The target was a ferritin-like domain-containing protein from Bacillota.

Target sequence: MEQNNSNYQMHNNQQLQMEFEGLKQAVQGEMNDGLFYNYLISKAPTDEEKVILSAIKEEELRHSKQFEGIYRDFTGMGIKTDGYEKFEIPTSYFSGIKNALFNELRDVVKYRAIRRRLPEGVYKDLVFDIITDELMHASMLNYLLTLDNKKK

Starting binder sequence: DLRKLLKMFKSLLKKITSSSDRKKYRKAFDDLEDFVDDVEEEKGGSYNLTDKEFDELFELTIKLNMIFIDDD

This is the structural model for those sequences.
């Protein structure tokens, strides 16, 4: 009886893990994005830009926790991430901001795919809000590009 | 929240100094605003977008975001 219950639970966890691989990747990606924003904050030439980048970073870290929360609610498991994901050092602050902008837009595509796989209700709504945050981040990064346009 | 998104894009319009870029941005912003108005009138909330409506939202915001990026 316990053997059968254990096999059933193991099978369900494997199936759920395969179905939610996108959530796991999203948690890892959002944490890596936070590290990249730390780099950009260290290079930002003005306090205004540091404040904006810090706000984006805080939202990225919140998104990581939110994706992990969804994953845990469905699987009963935590996500183990590599603590040291590396990023390529951009050639300049300006190019780093452009890279961040494109990453935010790529995340929109990835998170739409996650959203489609979620049931109607609070999880689908939560991922929609994350997607709109990513769109806002892209627009704020565009603003930073405008501020630094003089420095090309 | 679609209205927060609109407010943020509107604030960026005020910061555009190039007359040509401002005109392009204004047109794209007006299109996004029309879309949000239509969706809210029809659906009452942003969370009920169909995949087609979300595709349109994405395209509209991408157009706005790309105006400031130098693509050579």
């Amino acid at each position: 009886m316990e053997q059968n219950n254990s096999n059933y639970q193991m099978h369900n966890n494997q199936q759920l893990q395969m179905e939610f691989e996108g959530l796991k990747q999203a948690v890892q990606g959002e944490m890596n994005d936070g590290l990249f924003y730390n780099y950009l904050i260290s290079k930002a030439p003005t306090d205004e830009e540091k404040v904006i980048l810090s706000a984006i970073k805080e939202e990225e870290l919140r998104h990581s926790k939110q994706f992990e929360g969804i994953y845990r609610d469905f699987t009963g498991m935590g996500i183990k991430t590599d603590g040291y994901e590396k990023f390529e050092i951009p050639t300049s602050y300006f190019s780093g901001i452009k890279n961040a902008l494109f990453n935010e837009l790529r995340d929109v595509v990835k998170y739409r795919a996650i959203r489609r796989r979620l049931p109607e209700g609070v999880y689908k709504d939560l991922v929609f809000d994350i997607i709109t945050d990513e769109l806002m981040h892209a627009s704020m990064l565009n603003y930073l590009l405008t501020l630094d346009n003089k420095k090309k | 929240d679609l209205r927060k998104l609109l407010k943020m894009f509107k604030s960026l319009l005020k910061k555009i100094t190039s007359s040509s870029d401002r005109k392009k941005y204004r047109k794209a912003f007006d299109d996004l605003e029309d879309f949000v108005d239509d969706v809210e009138e029809e659906k009452g909330g942003s969370y009920n977008l169909t995949d087609k409506e979300f595709d349109e939202l994405f395209e509209l915001t991408i157009k706005l975001n790309m105006i400031f990026i130098d693509d050579d």

All structures and changes in binding described here were computed predictions, and none was checked by experiment.

## Round 1

Asp51Ala, in the binder's third helix, had a negative predicted effect, so the starting design remained the incumbent. Asp51 had formed a salt bridge with target Arg116, which an uncharged methyl side chain cannot do. That loss was a plausible cause, although the variant could not be placed reliably on the target.

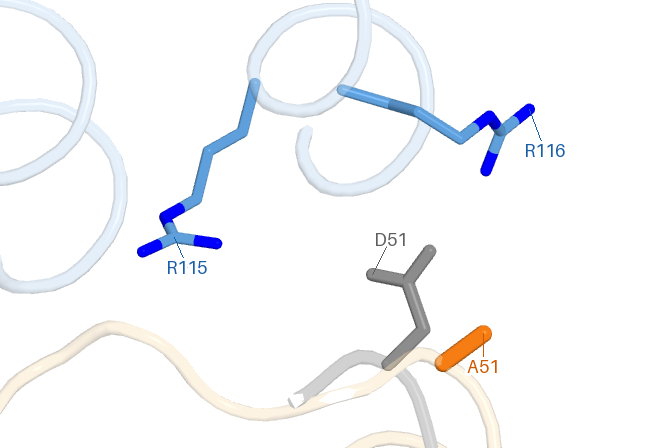
Asp51Ala, with the old side chain in gray, the new one in orange and target Arg115 and Arg116 in blue. The close-ups each come from a single predicted structure, whose polar contacts are dashed; the discussion ignores those that don't recur across predictions.

## Round 2

Leu57Trp + Asn65Phe, both in helix 3, left predicted affinity about level and was not kept. Leu57 had lacked a steady partner, whereas Trp57 reached target Ile131 and Leu135. Phe65 gave up asparagine's hydrogen bonds to target Asn142 but lay against that residue and reached Leu101 and Leu105. A few contacts shifted elsewhere too, and the added hydrophobic packing may have merely offset the losses.

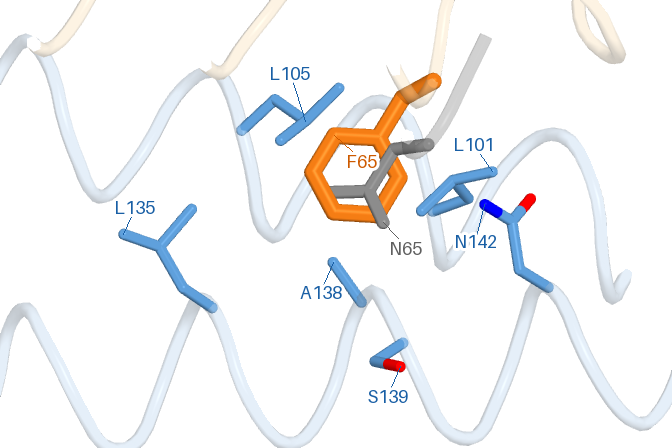
Asn65Phe among target Leu101, Leu105, Ala138 and Asn142.

## Round 3

With Met8Leu + Phe68Val, predicted affinity fell. In the incumbent, Met8 of helix 1 lay against target Met136 and Met140, and Phe68 of helix 3 against target Asn142. Both swaps shortened a contacting side chain, but no dependable complex emerged to show which mattered.

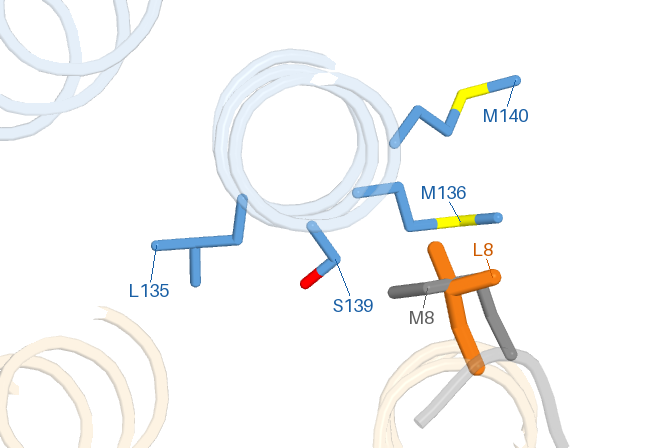
Met8Leu beside target Met136, Ser139 and Met140.

## Round 4

The helix 3 pair Phe54Tyr + Phe68Leu had a strongly negative predicted effect. Phe54 had nestled among target Arg112, Phe128 and Ile131, and Phe68 had covered target Asn142. An added hydroxyl can be costly among mostly nonpolar atoms, but the variant's position was uncertain, and the ring lost at 68 could also have contributed.

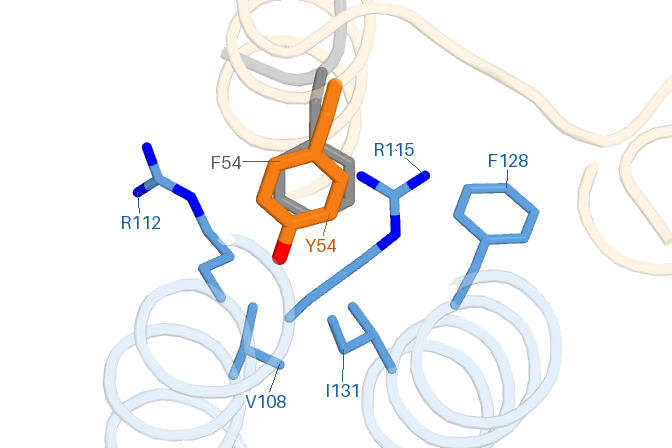
Phe54Tyr with target Arg112, Arg115, Phe128 and Ile131.

## Round 5

Leu49Phe + Leu64Phe lowered predicted affinity. Leu49, in the loop before helix 3, had leaned on target Phe128, while Leu64, within that helix, only grazed target Asn142. The variant found no convincing placement, so what the larger rings did remained unclear.

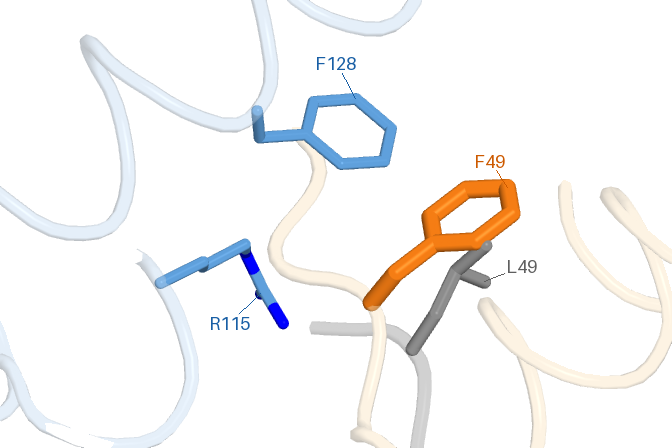
Leu49Phe near target Arg115 and Phe128.

## Round 6

For Lys15Arg + Leu64Val, the predicted effect was negative. Lys15 in helix 1 had rested on target Tyr143, and Leu64 sat at the fringe of the interface. Arginine preserves the charge, while valine suits a helix less well than leucine, but without a trustworthy bound structure neither swap could be blamed.

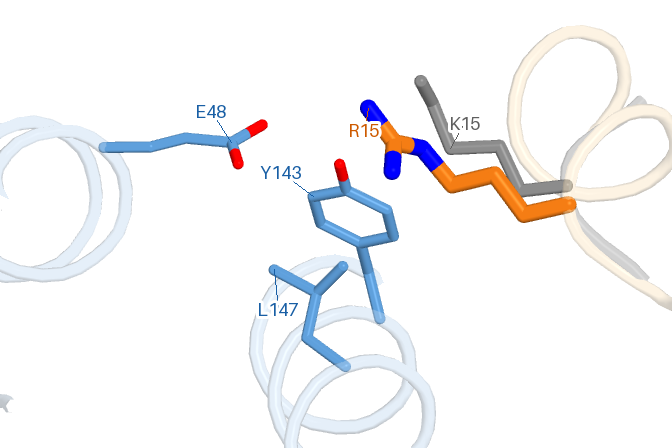
Lys15Arg, with the variant overlaid on the earlier design's pose, near target Glu48, Tyr143 and Leu147.

## Round 7

Lys15Arg + Tyr47Lys raised predicted affinity, and this design became the incumbent. Arg15 kept the contact with target Tyr143 and extended to Thr146, forming a hydrogen bond there. In the binder's loop, Tyr47 had touched target Asp125, Phe128 and Asp129, whereas Lys47 touched only Asp125. Arginine's longer reach and a positive charge beside an acidic patch were both plausible benefits, and the pair did not separate them.

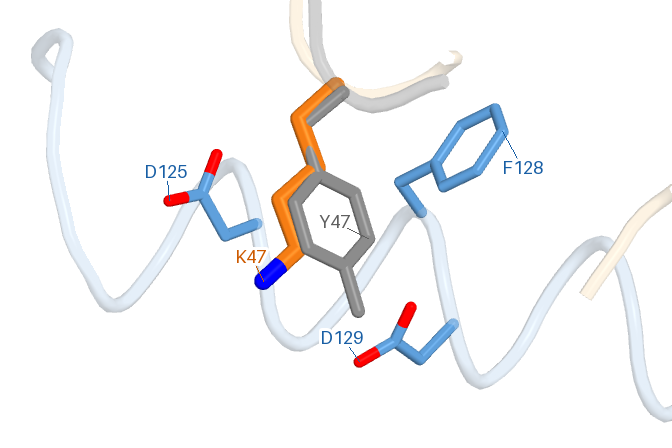
Tyr47Lys facing target Asp125, Phe128 and Asp129.

## Round 8

Met8Ile + Leu49Met brought predicted affinity below the new incumbent's. Met8 had spanned target Met136, Ser139, Met140 and Tyr143, but Ile8 no longer reached Met140 or Tyr143. Met49 found no stable partner where leucine had brushed target Arg115. Binder Arg15 also lost its hydrogen bond to target Thr146, suggesting a looser fit along helix 1.

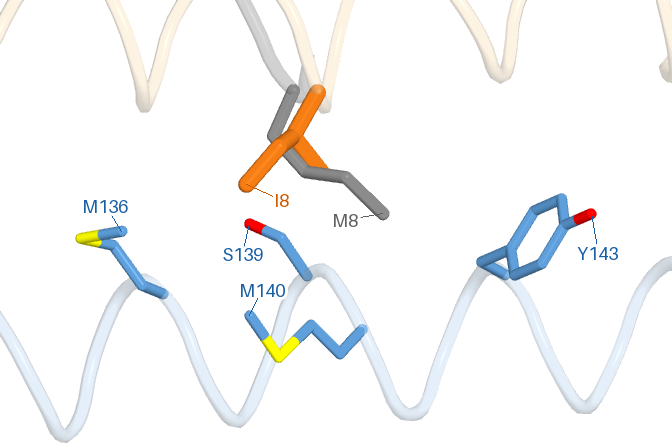
Met8Ile against target Met136, Ser139, Met140 and Tyr143.

## Round 9

The single swap Asp51Val had a negative predicted effect. In this incumbent Asp51 made only glancing contact with target Arg116, and valine made no lasting contact. So small a difference explained little, but an acidic group can attract nearby arginines without touching them, which would fit the result for alanine too.

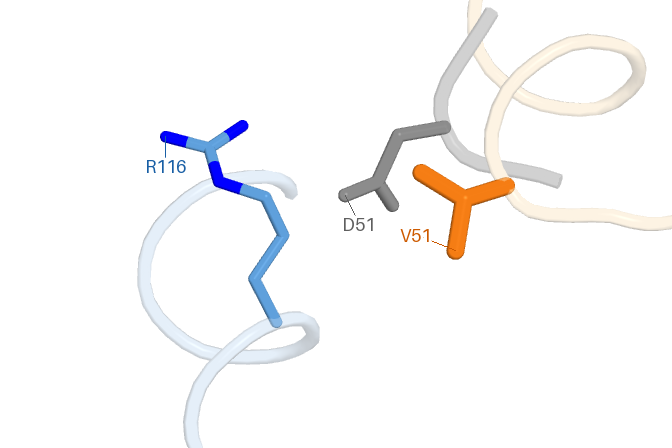
Asp51Val next to target Arg116.

## Round 10

With Asp55Asn in helix 3, predicted affinity dropped. The salt bridge to target Arg112 became a hydrogen bond from a neutral amide. Because the two side chains are nearly the same shape, the result pointed to the negative charge as the useful feature.

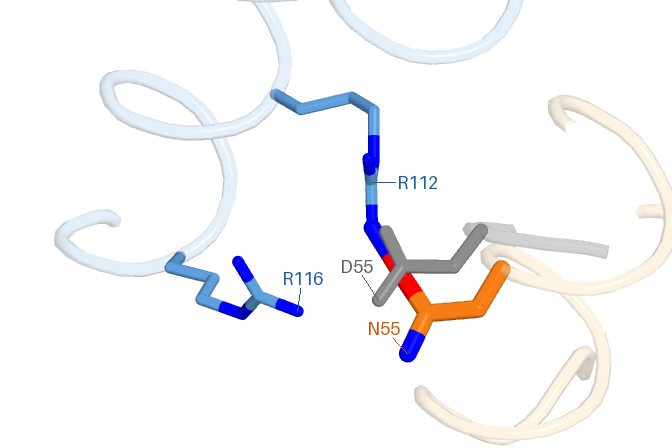
Asp55Asn with target Arg112 and Arg116.

## Round 11

In the binder's loop, Leu49Asn reduced predicted affinity. Both side chains merely skimmed target Arg115, so the contacts did not account for the fall.

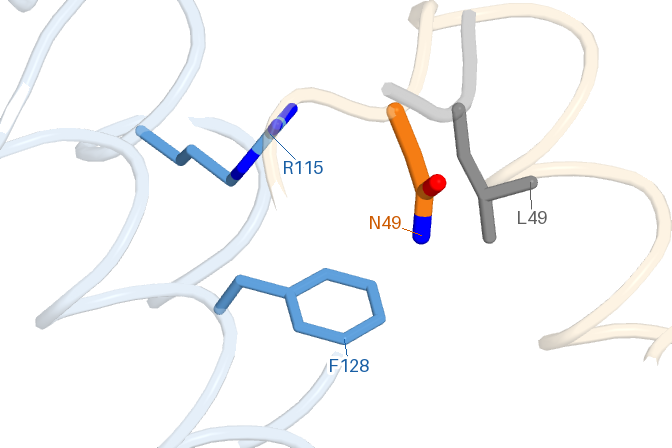
Leu49Asn beside target Arg115 and Phe128.

## Round 12

Met8Ile on its own had a negative predicted effect. Isoleucine again held target Met136 and Ser139 while losing Met140 and Tyr143, and a new backbone hydrogen bond from binder Leu49 to target Arg115 did not compensate. The swap was thus unfavorable even without Leu49Met, perhaps because a side chain branched near the backbone fitted this surface less well than flexible methionine.

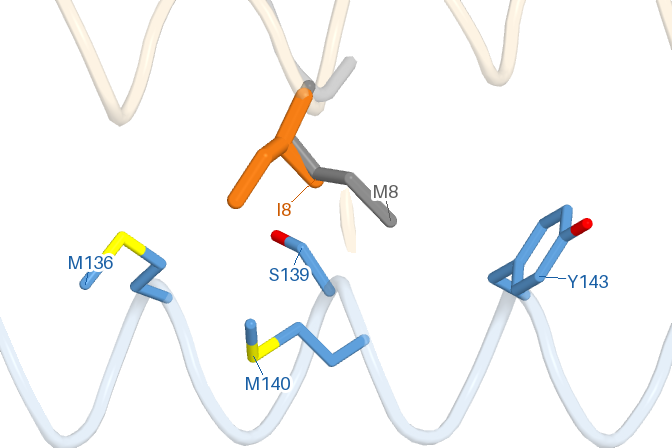
Met8Ile with target Met136, Ser139, Met140 and Tyr143.

## Round 13

Under Arg15Gln + Phe54Leu, predicted affinity fell. Gln15 still touched target Thr146 but lost the hydrogen bond to it and the contact with Tyr143. Leu54 retained target Phe128 while falling short of Arg112 and Arg115, which the ring had reached. Both binder helices gave up contacts, so either swap could have been responsible.

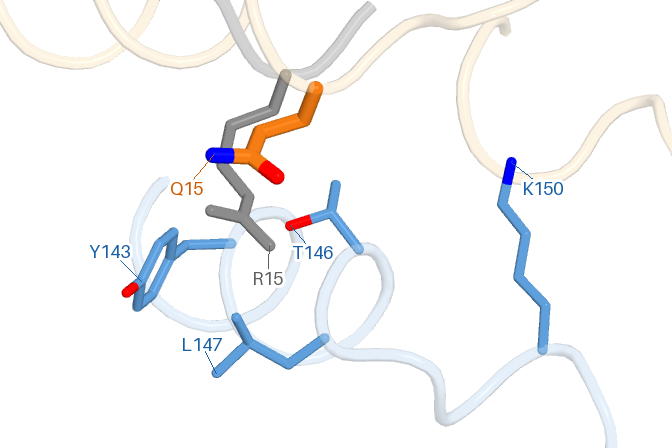
Arg15Gln near target Tyr143, Thr146, Leu147 and Lys150.

## Round 14

The loop swap Ser46Phe had a positive predicted effect and was carried forward. Serine had already touched target Phe128, but phenylalanine offered that ring a broad nonpolar face, probably a better match than a small hydroxyl. Elsewhere, binder Leu2 gained contact with target Thr132, and binder Phe58 lost contact with target Val108.

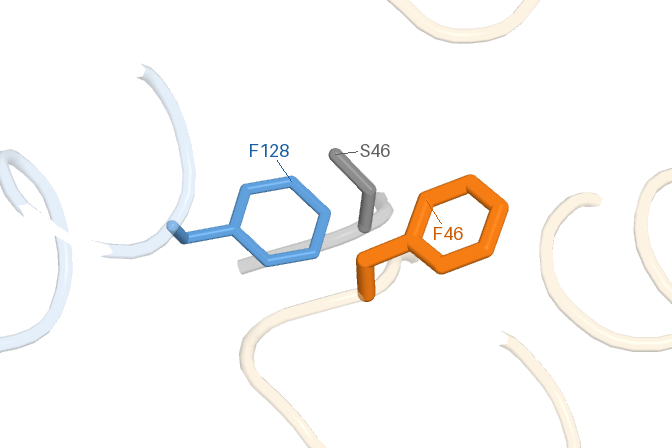
Ser46Phe alongside target Phe128.

## Round 15

With Phe68Val + Asp72Val, predicted affinity rose, and both swaps entered the incumbent. Val68 stayed on target Asn142 but gave up Thr146. At the binder's C-terminus, Asp72 had hardly engaged target Lys152, whereas Val72 settled against target Phe94 and Leu145. Covering that hydrophobic patch seemed the likelier benefit, though neither swap was tried alone.

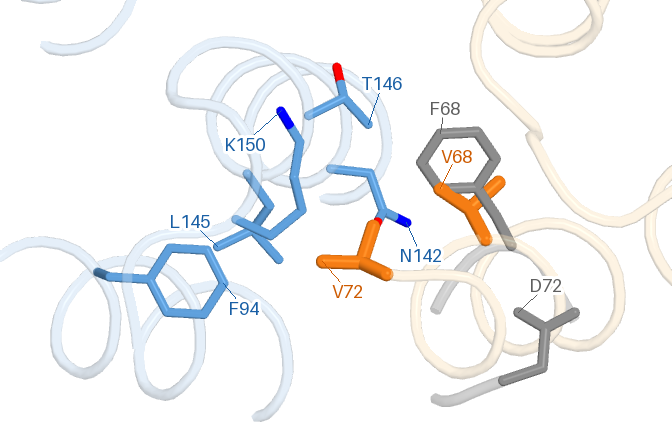
Phe68Val + Asp72Val, with the old binder overlaid on the new pose, near target Phe94, Asn142, Leu145 and Thr146.

## Round 16

Leu5Phe + Met66Gly sent predicted affinity sharply down. In helix 1, Phe5 kept leucine's contacts with target Leu135 and Met136 and added Thr132. In helix 3, glycine removed the side chain that had covered target Phe102 and Leu105. Binder Leu12, Lys47 and Asp55 also lost their packing against target Ser139, Asp125 and Arg112, respectively. Crowding at 5, a gap and a more flexible helix at 66, or both could have caused the fall.

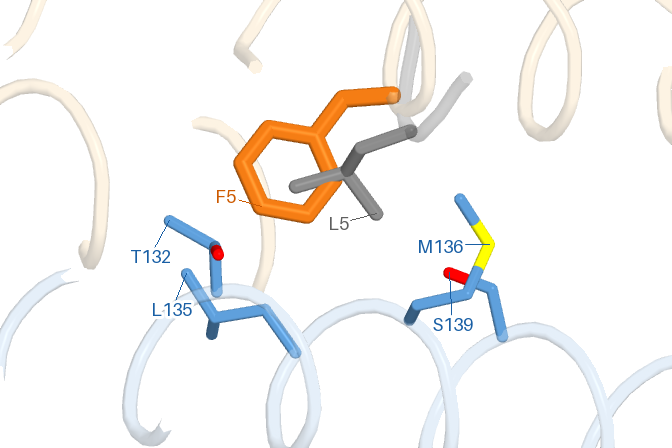
Leu5Phe among target Thr132, Leu135, Met136 and Ser139.

## Round 17

For Leu5Trp alone, the predicted effect was strongly negative. Tryptophan still lay on target Leu135 and Met136 and even hydrogen-bonded to the Leu135 backbone. However, binder Met8, Leu12 and Asp55 lost their packing against target Met140, Ser139 and Arg112, respectively. The similar losses with phenylalanine suggested that a bulky ring here disturbed the seating of the whole binder.

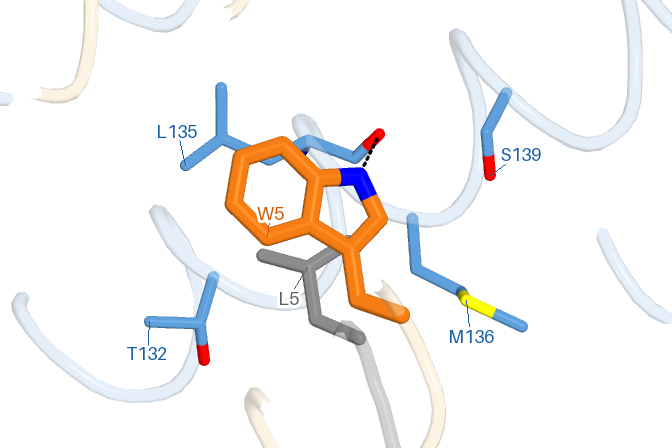
Leu5Trp beside target Thr132, Leu135, Met136 and Ser139.

## Round 18

Phe54Met increased predicted affinity and gave a new incumbent. Methionine kept the ring's contacts with target Arg115 and Phe128 and added Ile131. Binder Leu49 gained a backbone hydrogen bond to target Arg115 and contact with Phe128, while binder Leu57 moved from target Phe128 to Leu135. Binder Asp55 and Phe58 lost packing against target Arg112 and Leu135, respectively. A long, flexible side chain may have let this region settle more closely than a rigid ring did.

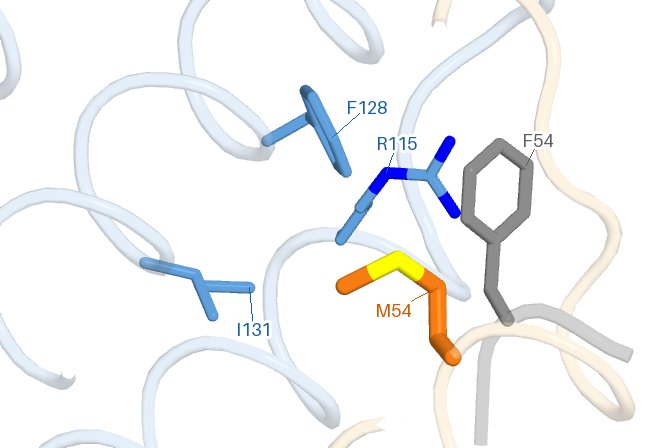
Phe54Met among target Arg115, Phe128 and Ile131.

## Round 19

Met8Ser + Ile69Val was roughly neutral in predicted effect, and the incumbent stayed. Ser8 kept target Met136, lost Met140 and formed a hydrogen bond to Ser139. In helix 3, Ile69 had pressed against target Leu101 and Phe102, which Val69 only brushed. The hydrogen bond, along with a new contact between binder Leu12 and target Asn142, may have balanced the lost packing.

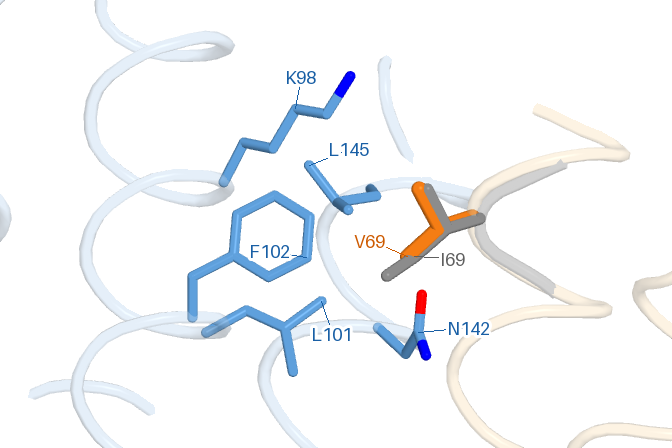
Ile69Val near target Lys98, Leu101, Phe102, Asn142 and Leu145.

## The final design

The best design was the one from round 18, carrying Lys15Arg + Ser46Phe + Tyr47Lys + Phe54Met + Phe68Val + Asp72Val. Its predicted binding was far better than the starting design's, and its interface was modelled with confidence.

Final binder sequence: DLRKLLKMFKSLLKRITSSSDRKKYRKAFDDLEDFVDDVEEEKGGFKNLTDKEMDELFELTIKLNMIVIDDV

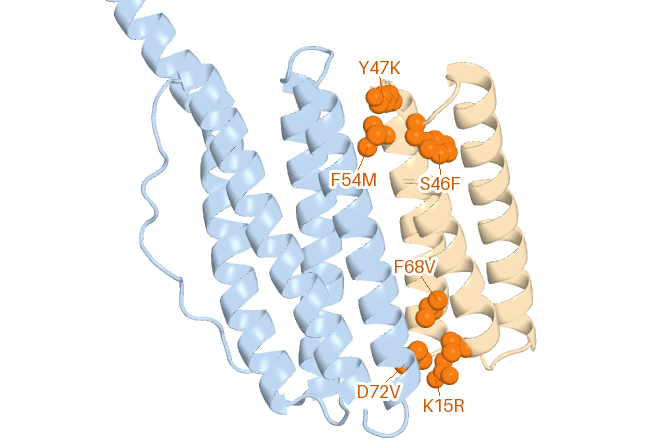
The whole final complex, with the target in pale blue, the binder in pale orange and the side chains changed from the start as orange spheres.

## What the target wants from a binder

The predictions favored a hydrophobic face with specific polar partners along it. On binder helix 1, Leu5, Met8, Phe9 and Leu12 covered the target from Leu135 to Tyr143, and Arg15 hydrogen-bonded to target Thr146. On helix 3, Phe58, Ile62, Met66 and Ile69 covered target Leu101, Phe102, Leu105, Val108 and Val109, while binder Asn65 hydrogen-bonded to target Asn142. Several of these positions were never varied, so their roles rested on modelled contacts alone.

The clearest preferences came from single swaps. Around target Phe128, the predictions favored an aromatic ring at binder position 46, leucine over asparagine at 49 and flexible methionine at 54. Opposite target Arg112, Arg115 and Arg116, they favored negative charges at binder positions 51 and 55. Arginine at 15, lysine at 47 and valines at 68 and 72 were supported only as parts of pairs.

The predictions argued against a bulky aromatic residue at binder position 5, isoleucine at 8, and neutral replacements for Asp51 or Asp55. Tyrosine at 54 and glycine at 66 also looked risky, though each came with another swap. A new local contact was not worth having when the modelled packing loosened across the rest of the interface.